A tryptophan in a loop, beside a helix bearing tyrosine and phenylalanine rings, marks this site on RC0915, an uncharacterized protein from Rickettsia conorii.

Target sequence: MSVQNICSTKAYDMLISNDNAFLVDVRTREEWQQVGIPHLDNKNKVIFLSWQLNKDFEDNFLSIVNDKIHAIIFFLCRSGYRSFIAANFITNIGYKNCYNISDGFEGNNQDKGWKQNNLPWQF

Starting minibinder, 94 residues: NNKSYEELKEELKELLLSGNFNKEKIEKIKEVIAKIPAKDKEEAKILKQLVKALKIMQKVYPEEQLRMGMKEIAVMILRNFLGVEDEALIEKVR

Folding the sequences together gives this model.
Amino acid sequence: MSVQNICSTKAYDMLISNDNAFLVDVRTREEWQQVGIPHLDNKNKVIFLSWQLNKDFEDNFLSIVNDKIHAIIFFLCRSGYRSFIAANFITNIGYKNCYNISDGFEGNNQDKGWKQNNLPWQF
Amino acid sequence: NNKSYEELKEELKELLLSGNFNKEKIEKIKEVIAKIPAKDKEEAKILKQLVKALKIMQKVYPEEQLRMGMKEIAVMILRNFLGVEDEALIEKVR
Repeated sequence: MSVQNICSTKAYDMLISNDNAFLVDVRTREEWQQVGIPHLDNKNKVIFLSWQLNKDFEDNFLSIVNDKIHAIIFFLCRSGYRSFIAANFITNIGYKNCYNISDGFEGNNQDKGWKQNNLPWQF
Repeated sequence: NNKSYEELKEELKELLLSGNFNKEKIEKIKEVIAKIPAKDKEEAKILKQLVKALKIMQKVYPEEQLRMGMKEIAVMILRNFLGVEDEALIEKVR
């Protein structure tokens, strides 16, 4: 297993510079609605798929990402812990270019996160 | 001595609310989850994924990150699996 941690600013740079890069937001629907969501100009690159108690997480992911096993995939949650677990779930089914956005959407004890780094986001 | 579905869920709730998520506590939490008799196939998959998530964290996180990750997982289990509605009680775990 080799999920790499990456900060939100570096992940954003890679997302906007690589056609084959995707962002998976694994937060809950409530968090998406109440806290906001990340924004990319190419909305097809943002996938909203909750990991939390989602018995079908891997199957749902496959139905969306399908045969793009070489895609670069960045996993995002609130503070980097749930998304690391989710990234490991997907690495375990064969996706070898999974990254965890370790500072998350809202930051943690170490770093500011997507919102406080002024990366694009919306309600 | 087979504990009921409700007794095991109550034991899980007590373990999570008491905090102190060291390796020994996490092993106990995994044991209790593994004993819960799933009420249907959907719940069986959820319980399996919870154990898998705990195993991943134990394998890959140093102790401080493990403790912080366990707080996230504990809140999720309390709120969404066990149905605890007292948000003040849940916030004490964070």

The binder meets the site mainly through its helices 3 and 4. Each round mutates the template, the best design so far, which is replaced only when a variant improves on it. All structures and binding changes here are computed predictions, not measurements.

## Round 1: position 72

E to Q at position 72, in helix 4, leaves predicted binding about the same. Glutamine still rests against target Y81 but gives up a hydrogen bond to S79 and a salt bridge with R82, so these links appear dispensable here.

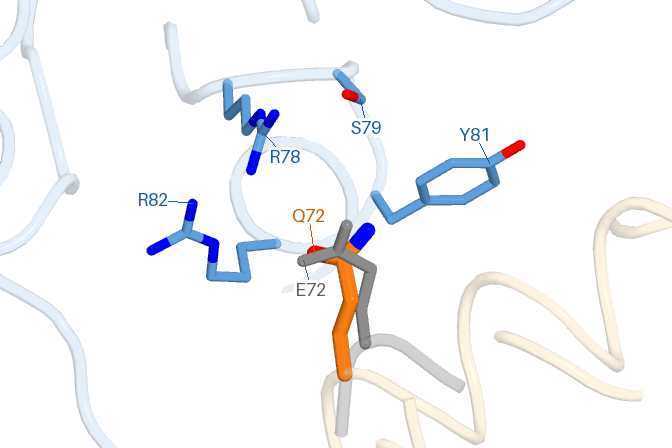
E to Q at position 72, with the old side chain gray, the new one orange and target R78, S79, Y81 and R82 blue. The close-ups each come from a single predicted structure, whose polar contacts are dashed; the text follows the consensus of the predictions, so the two can differ.

## Round 2: positions 45, 52 and 76

K to N at position 45, K to W at 52 and M to N at 76 make a far poorer predicted binder. The lysines had touched target K55, E58 and F89, while the methionine covered W51 through L53. The variant cannot be placed reliably, so its contacts offer no explanation.

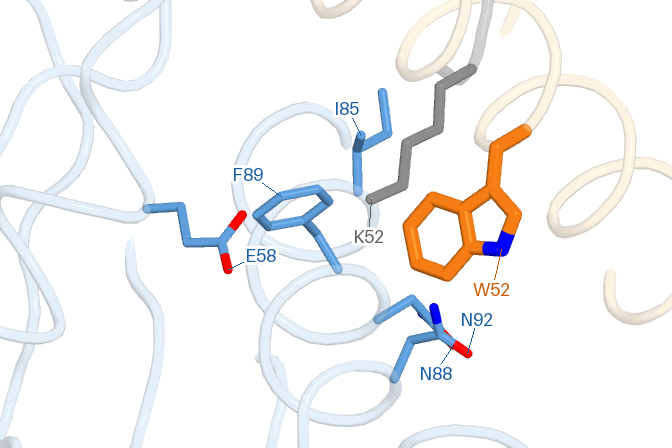
K to W at position 52, with target E58, F89 and N92.

## Round 3: position 80

With N to Q at position 80, predicted binding is essentially unchanged. The longer amide in helix 4 stays against target L53 and loses a hydrogen bond to Q52, apparently at little cost.

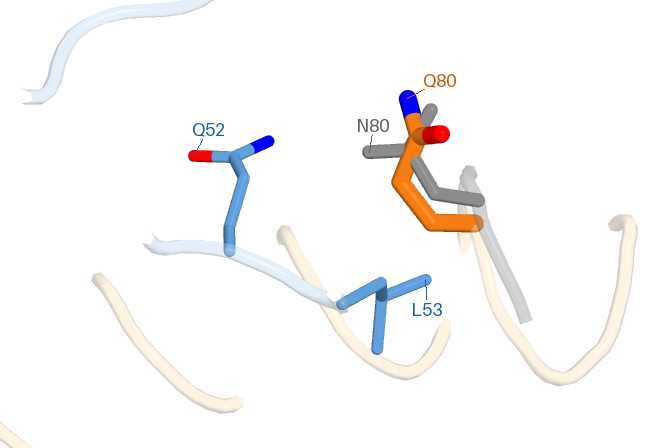
N to Q at position 80, with target Q52 and L53.

## Round 4: positions 65, 72 and 76

Q to F at position 65, E to L at 72 and M to N at 76, all in helix 4, yield a much poorer predicted binder. No trustworthy pose emerges. As in round 2, a small polar residue replaces methionine opposite target W51 and L53, a plausible but unisolated cause.

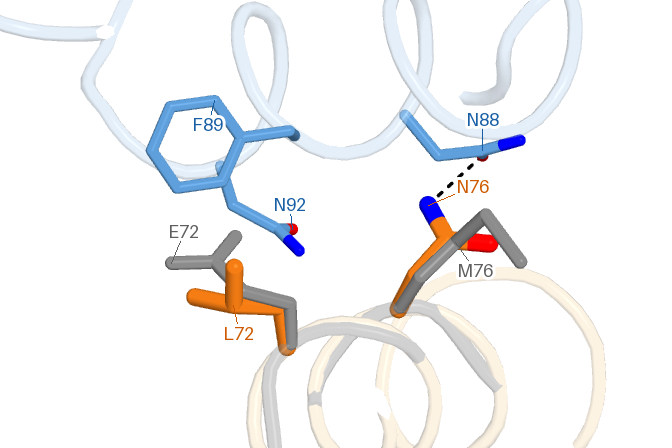
E to L at position 72 and M to N at 76, with the old binder overlaid on the new pose near target N88, F89 and N92.

## Round 5: positions 42, 73 and 76

The variant with E to S at position 42, I to V at 73 and M to Y at 76 is a better predicted binder and becomes the template. The pose shifts. Serine loses the salt bridge with target K55, and valine withdraws from W51 and I85. Tyrosine lies against target W51 and L53 and hydrogen-bonds to that loop's backbone, which may outweigh those losses.

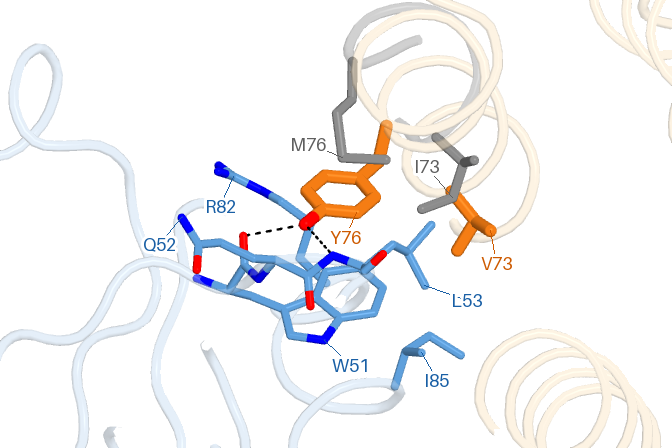
M to Y at position 76 and I to V at 73, with target W51, Q52, L53 and I85.

## Round 6: positions 46, 56 and 60

I to Q at position 46, I to R at 56 and V to L at 60, all in helix 3, give a poorer predicted binder. Glutamine gains a hydrogen bond to the target's K55 backbone, and the other two stay against F84. Placing polar groups beside target L53 and F84 may cost more than that bond returns.

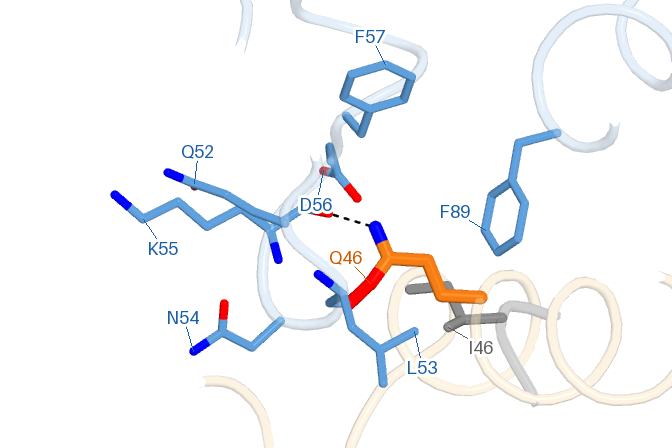
I to Q at position 46, with target L53, K55 and F89.

## Round 7: position 49

Q to L at position 49, in helix 3, produces a poorer predicted binder. Leucine keeps target F89 and reaches N92, against which binder K52 no longer packs. The mutation may be disturbing its neighbor.

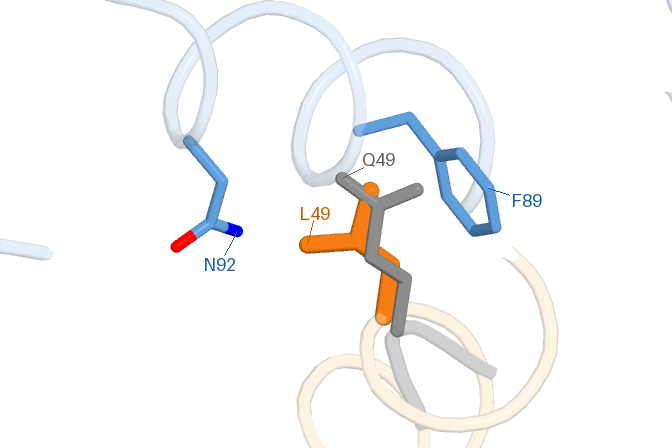
Q to L at position 49, with target F89 and N92.

## Round 8: position 73

V to I at position 73 makes a slightly better predicted binder and is kept. Valine only grazes target I85, whereas isoleucine fits against R82 and I85, probably filling a small gap. This reversal suggests that the gain in round 5 comes from position 42, 76 or both.

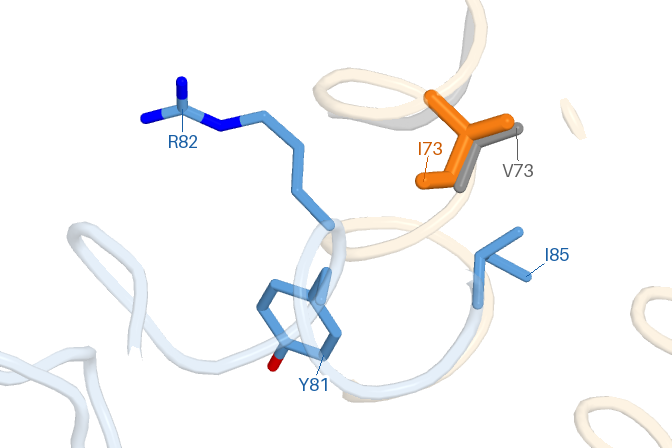
V to I at position 73, with target Y81, R82 and I85.

## Round 9: positions 56, 65 and 76

With I to F at position 56, Q to I at 65 and Y to I at 76, the design is a far poorer predicted binder. The first two broaden their contacts, but binder I76 loses target Q52 and L53 and the tyrosine's hydrogen bonds. Weaker coverage of that loop is a likely contributor.

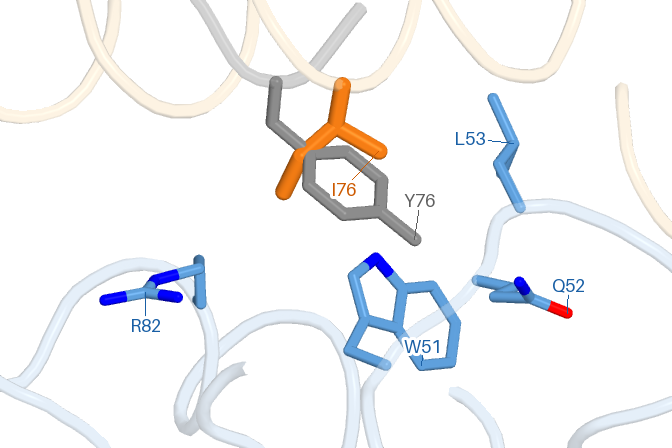
Y to I at position 76, with target W51, Q52, L53 and R82.

## Round 10: positions 46, 54 and 65

I to T at position 46, L to I at 54 and Q to M at 65 result in a much poorer predicted binder. Threonine retains target L53 but loses N54 and F89, isoleucine makes no lasting contact, and methionine only brushes Q110. These packing losses may add up.

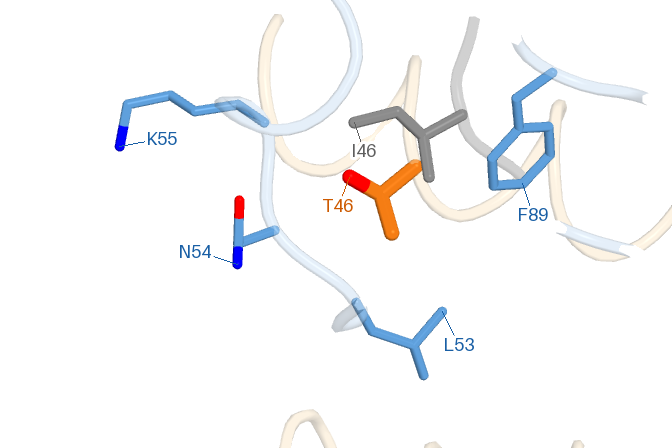
I to T at position 46, with target L53, N54 and F89.

## Round 11: position 49

Q to M at position 49 gives a far poorer predicted binder. Like leucine, methionine touches target F89 and N92, and this time binder K52 loses its hydrogen bond to N92. A polar amide seems to suit this spot better than a hydrophobic chain.

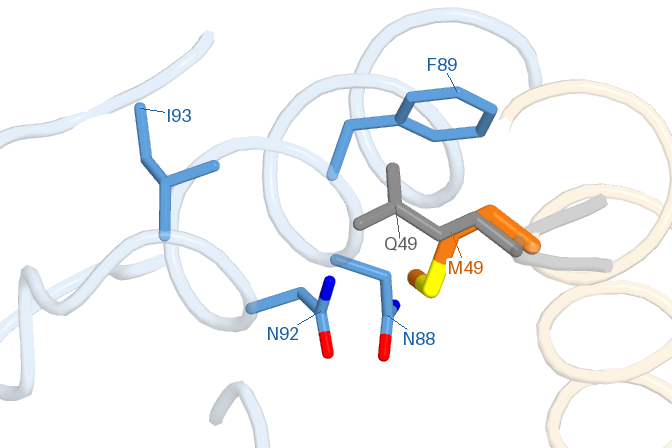
Q to M at position 49, with target N88, F89, N92 and I93.

## Round 12: positions 46, 68 and 76

I to F at position 46, M to E at 68 and Y to F at 76 leave a comparable predicted binder, and the template stands. Binder F46 keeps target L53 and F89, while glutamate adds hydrogen bonds to Y81 and N109. Binder F76 still covers the tryptophan loop, without hydrogen bonds. Either the ring suffices or gains offset losses.

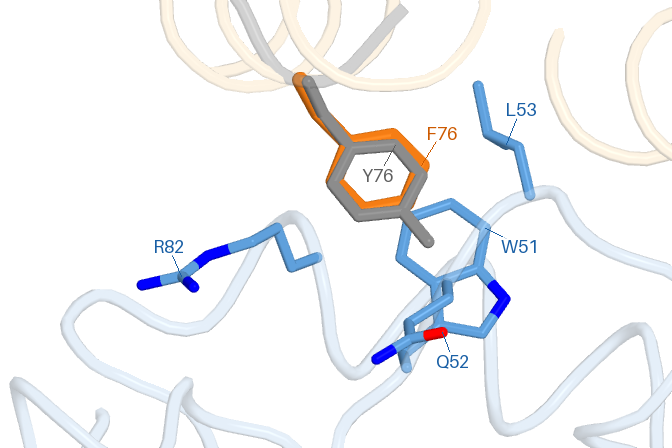
Y to F at position 76, with target W51, Q52, L53 and R82.

## Round 13: positions 42, 68 and 81

S to D at position 42, M to E at 68 and F to Y at 81 make a better predicted binder, the new template. Aspartate settles against the oppositely charged target K55. Glutamate hydrogen-bonds to target Y81 and N109, where methionine offered only packing against Y81. The binder's new tyrosine scarcely reaches target L53. Since E68 brings no net gain in round 12, it cannot be credited alone.

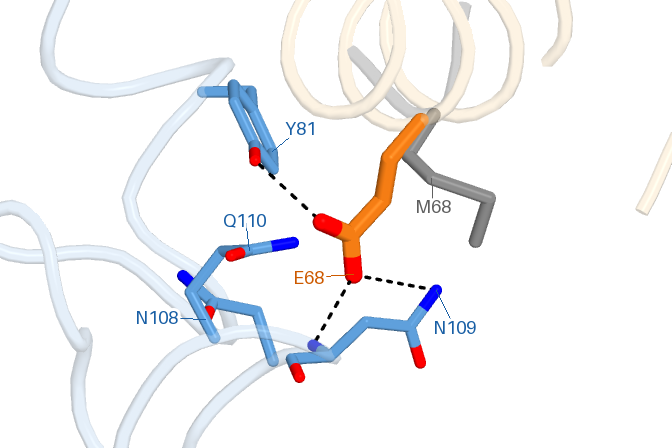
M to E at position 68, with target Y81, N108, N109 and Q110.

## Round 14: positions 49, 61 and 80

Combining Q to L at position 49, Y to F at 61 and N to E at 80 yields a far poorer predicted binder. Without its hydroxyl, binder loop residue 61 keeps its aromatic contacts but loses a hydrogen bond to target N5. The glutamate hardly meets the target. The leucine, unfavorable alone, probably shares responsibility.

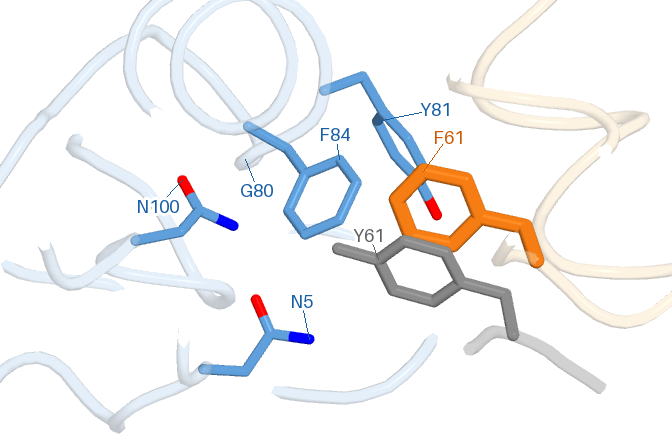
Y to F at position 61, with target N5, Y81 and F84.

## Round 15: positions 19, 49 and 52

After G to A at position 19, Q to L at 49 and K to R at 52, the design is a poorer predicted binder. The alanine lies off the interface. Leucine spreads onto target L53 and N54, arginine lacks lysine's hydrogen bond to N92, and binder K45 loses its salt bridge with target E58. These polar losses may explain the decline.

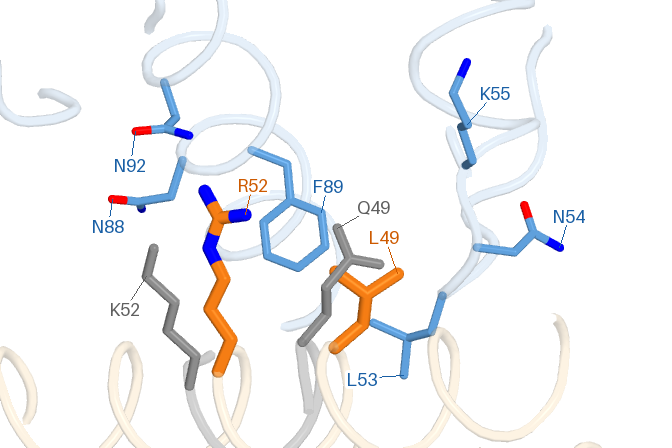
Q to L at position 49 and K to R at 52, with the old binder overlaid on the new pose near target L53, F89 and N92.

## What the target wants

The best design comes from round 13 and is a far better predicted binder than the start, differing by D42, E68, Y76 and Y81.

Final sequence: NNKSYEELKEELKELLLSGNFNKEKIEKIKEVIAKIPAKDKDEAKILKQLVKALKIMQKVYPEEQLREGMKEIAVYILRNYLGVEDEALIEKVR

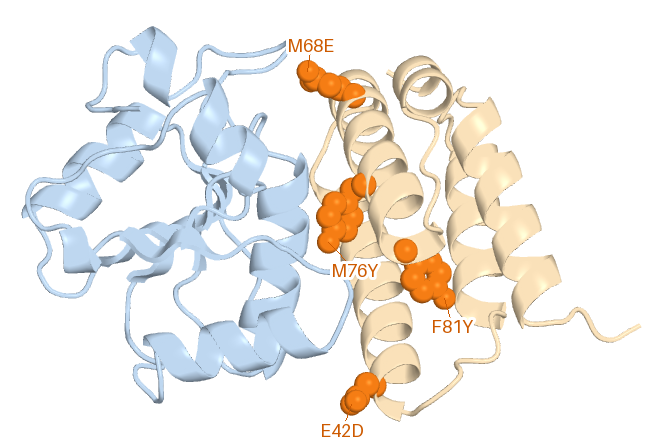
The final complex, with the target pale blue, the binder pale orange and side chains that differ from the start as orange spheres.

The predictions favor a hydrophobic center with a polar rim. An aromatic ring at binder position 76 covers target W51 and L53, and tyrosine there also bonds to the backbone. Binder I46 spans target L53 and F89, while isoleucine at 73 slightly outdoes valine against I85. Binder I56, M57, V60 and Y61 gather around target F84.

At the rim, the favored design pairs binder D42, K45, K52, Y61 and E68 with target K55, E58, N92, N5 and N109 respectively, though none of these pairings is tested alone.

The clearest change to avoid is replacing binder Q49 with leucine or methionine. Asparagine or isoleucine at 76 and polar residues at 46 also look unfavorable, although that evidence comes only from combined mutations.